# Nanobody substitutions against orotate phosphoribosyltransferase

The target was orotate phosphoribosyltransferase from a Flavobacteriales bacterium.

Target sequence: MAIFNSPHIKTRVSAKRFFEKYSNLNNLKEILPTQIVDYKSTEKTCSFKIESFTEIQLELNEAIPYKKISLISKDYDLNISLNCFIEEEEEGKAIVYLEIDADVNFFTKSIVEKPLKNLLKTLSQKIKELK

Starting nanobody, numbered sequentially: QVQLVESGGGSVQAGGSLRLSCAASGKNFRFLVLGWFRQAPGKEREGVAALVVSSGTTYYADSVKGRFTVSLDNAKNTVYLQMNSLKPEDTALYYCAALAISVDPNVPDQLRMYWGQGTQVTVSA

Predicted starting complex, target first:
């Protein structure tokens, strides 16, 4: 098991607006960093490729209104959860933080650490820039 | 489909050496990691050595570090495990393994582990 965490991200939008928008996976396209290509989605599923890596397929696993959005990938030999935690500050602006849990083996660990850490970094930057 | 064919197993006395080979083939696949796992009787399968194809970077289990060397002949798509200073606890069924992705445009890219049938290594005291 490998866990990757983002810093806490102070956003410019409320927890309600963030949750309602990004619990629909069609809207994730707006915040994808440049290493994500071939994005396809429905309201509850998505697929994409991280440059030169593999296609990842995620589905909405859990959505707790204004608090949590959880996506899971059930790949054959690499299971990933992407968890987005949302908190509201006194100013009505959300703090968001991301967690990727990856079920890795001796081989998969050797190739996922750098891409997933970089994905969290770049996705966090996009979330911080939301208007 | 990916095929992995191991060879080079056998019996050797402690302190000896063996070299395992694994020919990897697969139309419409890109190999990301090649290497070796092993399983001793009554134990779980464990990773031994891994080679990341794109960079040549290698990883080893602590129990074999400094004694085993994984290498790749890209021209032959053959991965090797040079095993030196063998110990009785190295006795196991050794599996060649690959982490690969399909590049077939009609199949979604999926990251999968592929396994050989195993080759026995026996190290006697």
């Amino acid at each position: 098991m490998a866990i990757f965490n983002s810093p806490h991200i102070k956003t410019r939008v409320s927890a309600k607006r963030f949750f309602e928008k990004y619990s629909n996976l069609n809207n994730l396209k707006e915040i994808l960093p440049t290493q994500i290509v071939d994005y396809k989605s429905t309201e509850k599923t998505c697929s994409f490729k991280i440059e030169s890596f593999t296609e990842i397929q995620l589905e909405l696993n859990e959505a707790i209104p204004y608090k949590k959005i959880s996506l899971i990938s059930k790949d054959y030999d690499l299971n990933i959860s992407l968890n987005c935690f949302i908190e509201e500050e006194e100013e009505g602006k959300a703090i968001v933080y991301l967690e990727i849990d990856a079920d890795v083996n001796f081989f998969t660990k050797s190739i996922v650490e750098k891409p997933l850490k970089n994905l969290l970094k770049t996705l966090s930057q996009k979330i911080k820039e939301l208007k | 489909q990916v095929q992995l064919v191991e060879s080079g197993g056998g019996s050797v006395q402690a302190g000896g050496s063996l070299r395992l080979s694994c020919a990897a083939s697969g139309k419409n696949f890109r190999f990301l990691v090649l290497g070796w796992f092993r399983q001793a009787p009554g134990k779980e399968r464990e990773g031994v050595a891994a080679l990341v194809v794109s960079s040549g970077t290698t990883y080893y289990a602590d129990s074999v570090k400094g004694r085993f060397t994984v290498s790749l002949d890209n021209a032959k798509n053959t991965v090797y495990l040079q095993m030196n200073s063998l110990k009785p606890e190295d006795t196991a069924l050794y599996y060649c393994a690959a982490l690969a992705i399909s590049v077939d445009p009609n199949v979604p890219d999926q990251l999968r582990m592929y396994w050989g049938q195993g080759t026995q290594v026996t190290v006697s005291a």

All structures and binding effects described here were predicted by computation, and none was measured.

## L34D+Y59R

In the starting binder, CDR1 residue L34 grazed target F107, and Y59 in CDR2 rested against target S110. The sequence containing L34D+Y59R was predicted to bind about as tightly, so the starting design remained the incumbent.

D34 stayed marginal. R59 packed against target F106 and hydrogen-bonded to its backbone, but repulsion from nearby target K109 may have offset that gain.

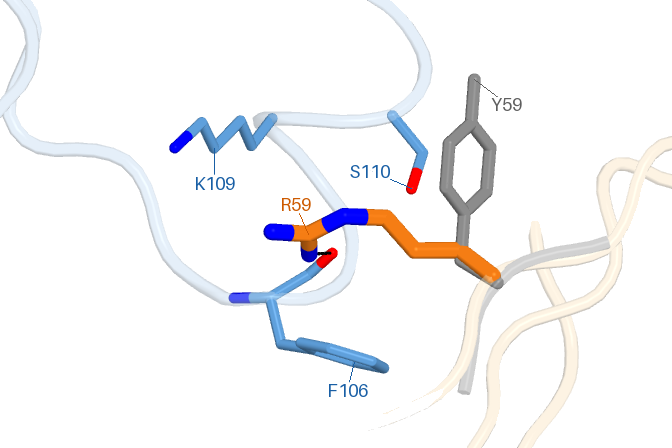
Y59R, with the old side chain gray, the new one orange, and target F106, K109 and S110 blue. Only one of the repeated predictions is pictured each time, with dashes for its possible hydrogen bonds; some don't hold up in repeat predictions, and the text doesn't count them.

## G35A

G35 in CDR1 lay just within reach of target F107. Carrying G35A, the binder was severely impaired in predicted binding relative to the incumbent. No reliable bound arrangement emerged, so crowding by the added methyl group was only a guess.

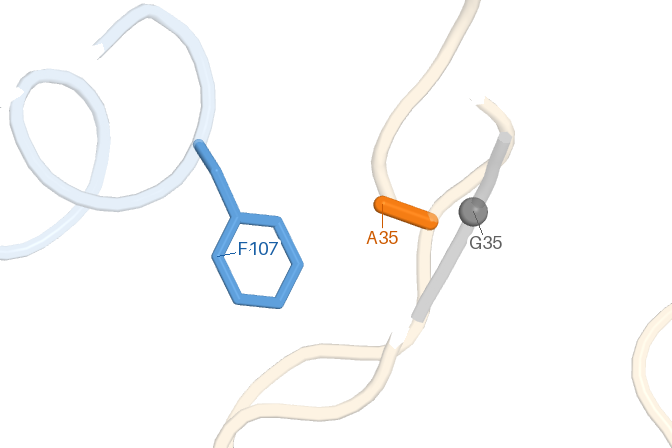
G35A beside target F107.

## Q110L

Q110 in CDR3 leaned on target Y76 and hydrogen-bonded to it. With Q110L, the binder was predicted to grip the target better and became the incumbent.

L110 lay against target E55 and Q57 instead. Both have methylene groups below their polar tips, which may have suited leucine.

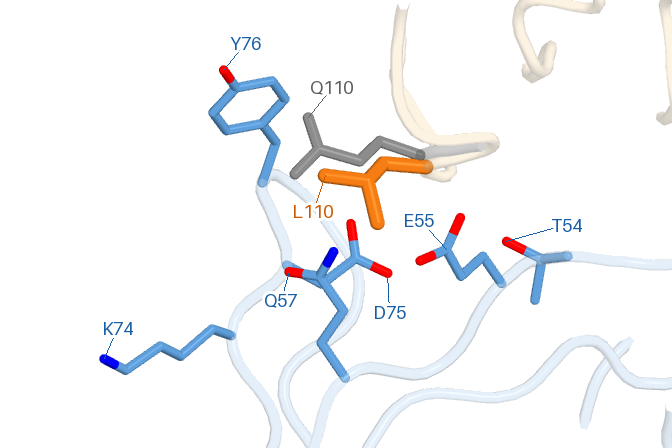
Q110L among target T54, E55, Q57, K74, D75 and Y76.

## V52I+D109S

V52 in CDR2 contacted target I111. D109 in CDR3 formed a salt bridge with target K49 and backbone hydrogen bonds with target T54 and E55. The computed effect of V52I+D109S on binding was favorable, and both substitutions were carried forward.

The longer I52 reached target S110 as well as I111, although binder V33 lost I111. S109 gave up the salt bridge but still bonded to T54 and E55 through its backbone. The charge pair therefore seemed dispensable, though neither substitution could be credited alone.

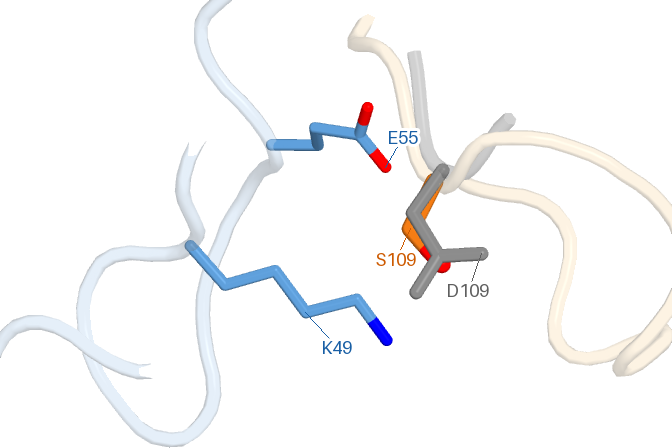
D109S near target K49 and E55.

## P108R+L111F

In CDR3, P108 skimmed target E55 and Q57, while L111 packed against target T54 and L78 and made a backbone hydrogen bond to T54. The verdict on P108R+L111F was reduced predicted binding.

R108 hydrogen-bonded to target Q57. F111 touched target F53, T54, D75, L78 and I111, with backbone bonds now to D75 and D77. Binder I101 gained T54, and binder L110 left E55 and Q57 for D75. Despite the new contacts, the loop may have been seated less well.

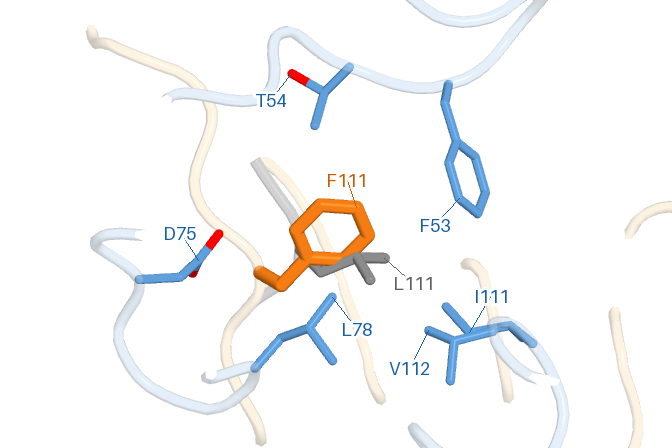
L111F among target F53, T54, D75, L78, I111 and V112.

## S109P+R112E

In CDR3, the S109 backbone bonded to target T54 and E55, and R112 formed a salt bridge with target D75. Under S109P+R112E, modelled binding was worse.

P109 held no stable contact, and E112 rested on target Y76 without the salt bridge. Binder L32 and L110 also lost packing. Proline lacks a backbone amide hydrogen and glutamate could repel D75, so either might have been responsible.

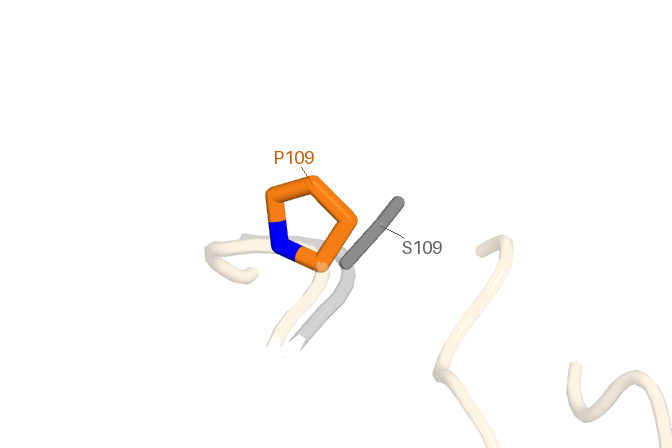
S109P, with the old binder overlaid on the new pose and no target residue near enough to draw.

## L32I+L111S

L32 in CDR1 touched target I111, while binder L111 engaged target T54 and L78. The sequence containing L32I+L111S was predicted to bind more loosely.

I32 preserved its contact, but S111 only brushed the surface, and binder L99 lost target F107. Serine was probably too small and polar to replace leucine, although this variant did not isolate it.

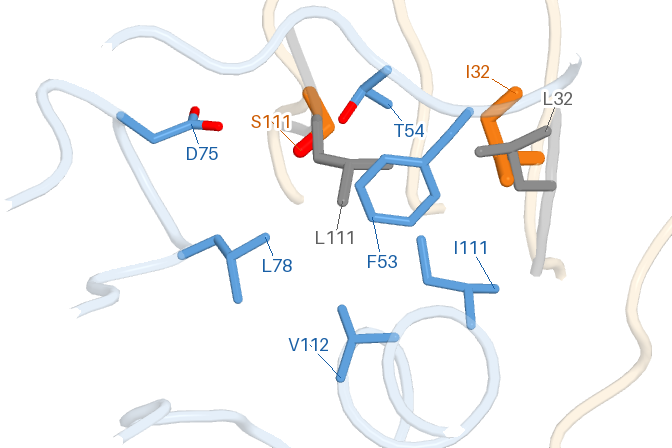
L111S and L32I with target F53, T54, D75, L78, I111 and V112.

## G35A+I52V

Binder G35 grazed target F107, and binder I52 covered target S110 and I111. Carrying G35A+I52V, the binder fell far below the incumbent in computed binding.

A35 pressed against F107, which lost contact with binder A50. V52 gave up S110, while binder V33 regained I111. Since G35A alone had also been very costly, alanine was the likelier cause, perhaps by displacing the aromatic ring.

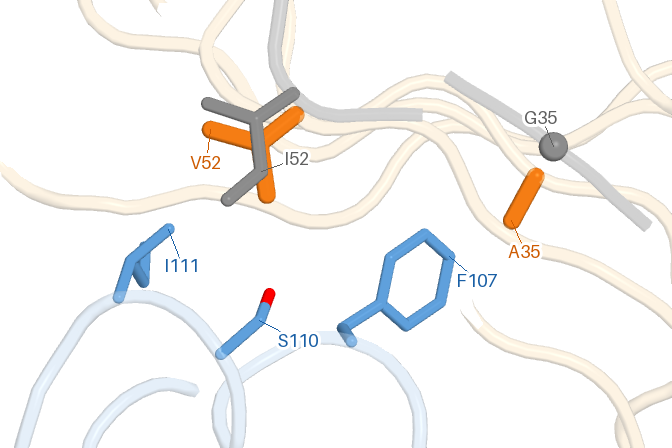
I52V and G35A with target F107, S110 and I111.

## P108L

Binder P108 made only glancing contact with target E55 and Q57. With P108L, the predicted grip on the target was worse.

L108 packed against E55, but binder L111 lost its packing on target T54. Proline restricts the backbone and may have been holding neighboring CDR3 residues in place.

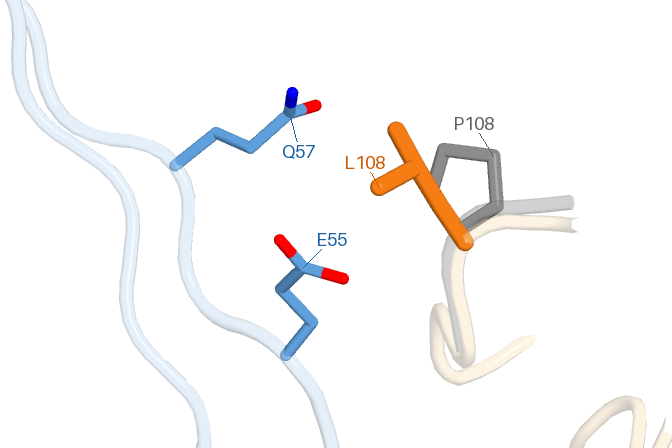
P108L beside target E55 and Q57.

## I101T

I101 in CDR3 sat at the fringe of target F53 and T54. The computed effect of I101T on binding was essentially null, and the incumbent stayed.

T101 was equally peripheral, which may explain why a polar group was tolerated. Among the shifts elsewhere, binder L111 traded target L78 for F53, and binder R30 lost a hydrogen bond to the target S52 backbone.

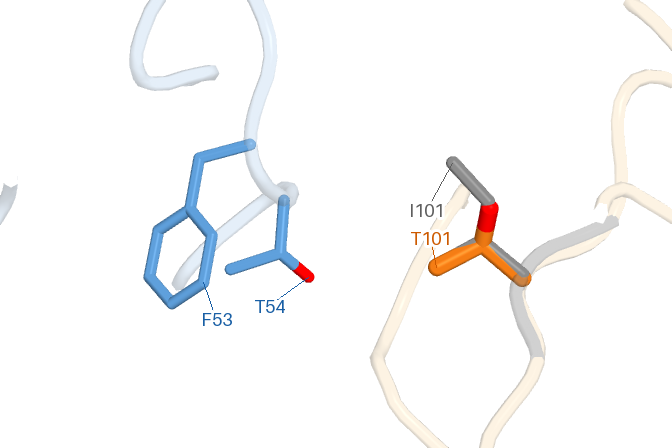
I101T near target F53 and T54.

## V33T+I101L

V33 in CDR1 lay against target F107, while binder I101 scarcely met target F53 and T54. The verdict on V33T+I101L was roughly unchanged predicted binding, and neither substitution was kept.

T33, similar to valine in shape, retained F107. L101 reached T54 and binder L111 gained F53, but binder L32 and I52 lost target I111. Gains and losses may have cancelled.

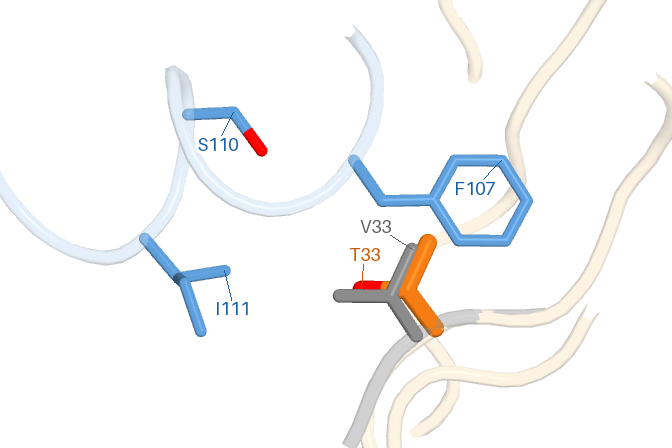
V33T with target F107, S110 and I111.

## L99F

L99 in CDR3 nestled against F107, T108 and I111 of a target helix. Under L99F, binding was predicted to be worse.

F99 kept T108 and I111 but lost F107. Binder L110 lost target Q57, and binder L111 lost its backbone bond to target T54. The larger, flat ring probably fitted poorly and disturbed the loop.

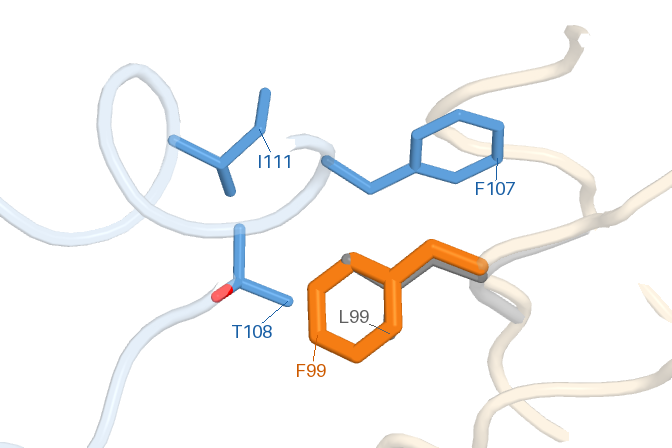
L99F with target F107, T108 and I111.

## A50G+A97N

A50 in CDR2 contacted target F106 and F107, and A97 in CDR3 also touched F107. The sequence containing A50G+A97N was predicted to bind more tightly and became the incumbent.

G50 made little contact with either ring, while N97 packed against F107. Binder S109 gained a backbone bond to target E55, and binder R30 lost its bond to target S52. Redistributing bulk around F107 may have seated it better, but the two effects were not separated.

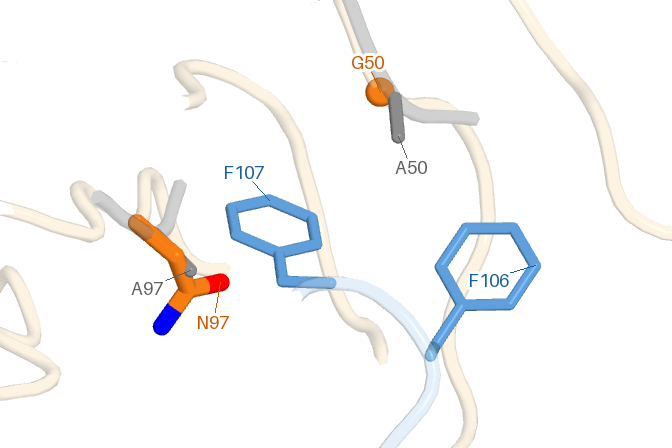
A50G and A97N with target F106 and F107.

## Y59V

In this incumbent, binder Y59 packed against target F106 and S110, hydrogen-bonding to the F106 backbone and to S110. Carrying Y59V, the binder was greatly impaired in modelled binding.

V59 kept only the F106 packing. Elsewhere, binder M113 gained target N105 and binder R112 lost target Y76. Lost reach and hydrogen bonding likely mattered, consistent with the earlier tolerance of arginine, a long donor, in L34D+Y59R.

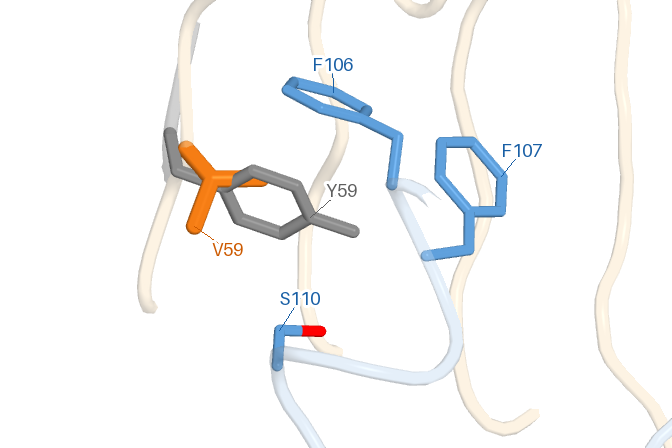
Y59V with target F106, F107 and S110.

## P108L on the A50G+A97N background

Binder P108 still only skimmed target E55 and Q57. With P108L, this binder was predicted to grip the target worse.

L108 again contacted E55, and this time binder L110 lost Q57. A neighbor had lost packing on both backgrounds, supporting a role for proline in shaping the loop.

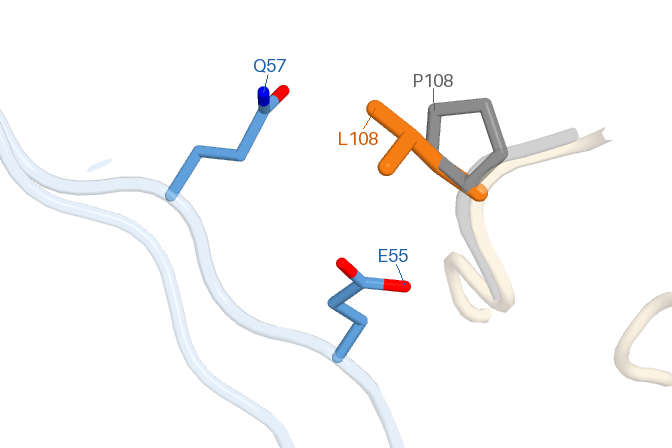
P108L with target E55 and Q57.

## The final design and what the target wants

The best design carried A50G+V52I+A97N+D109S+Q110L. It was predicted to bind far better than the start, with a confidently modelled interface.

Final sequence: QVQLVESGGGSVQAGGSLRLSCAASGKNFRFLVLGWFRQAPGKEREGVAGLIVSSGTTYYADSVKGRFTVSLDNAKNTVYLQMNSLKPEDTALYYCNALAISVDPNVPSLLRMYWGQGTQVTVSA

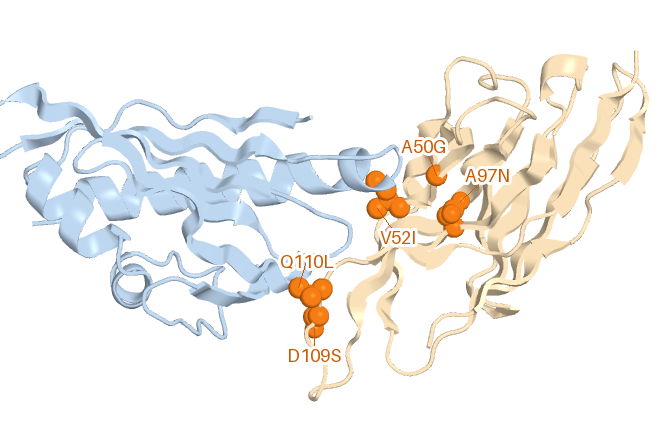
The final complex, with the target pale blue, the binder pale orange and side chains that differ from the start as orange spheres.

The predictions favored a close, largely hydrophobic fit around target F106, F107 and I111, supplied by binder L32, V33, F37, I52 and L99. They favored glycine at binder position 35, G50 paired with N97, and a long hydrogen-bonding side chain such as tyrosine at 59.

Along target T54 to Q57 and D75 to L78, they favored backbone hydrogen bonds from binder S109, L111 and M113, leucines at 110 and 111, and proline at 108. Binder position 101 was permissive.

The substitutions to avoid most were G35A and Y59V, followed by L99F and P108L. Variants with proline at 109, glutamate at 112, or serine or phenylalanine at 111 were also disfavored, although each was tested only alongside another substitution.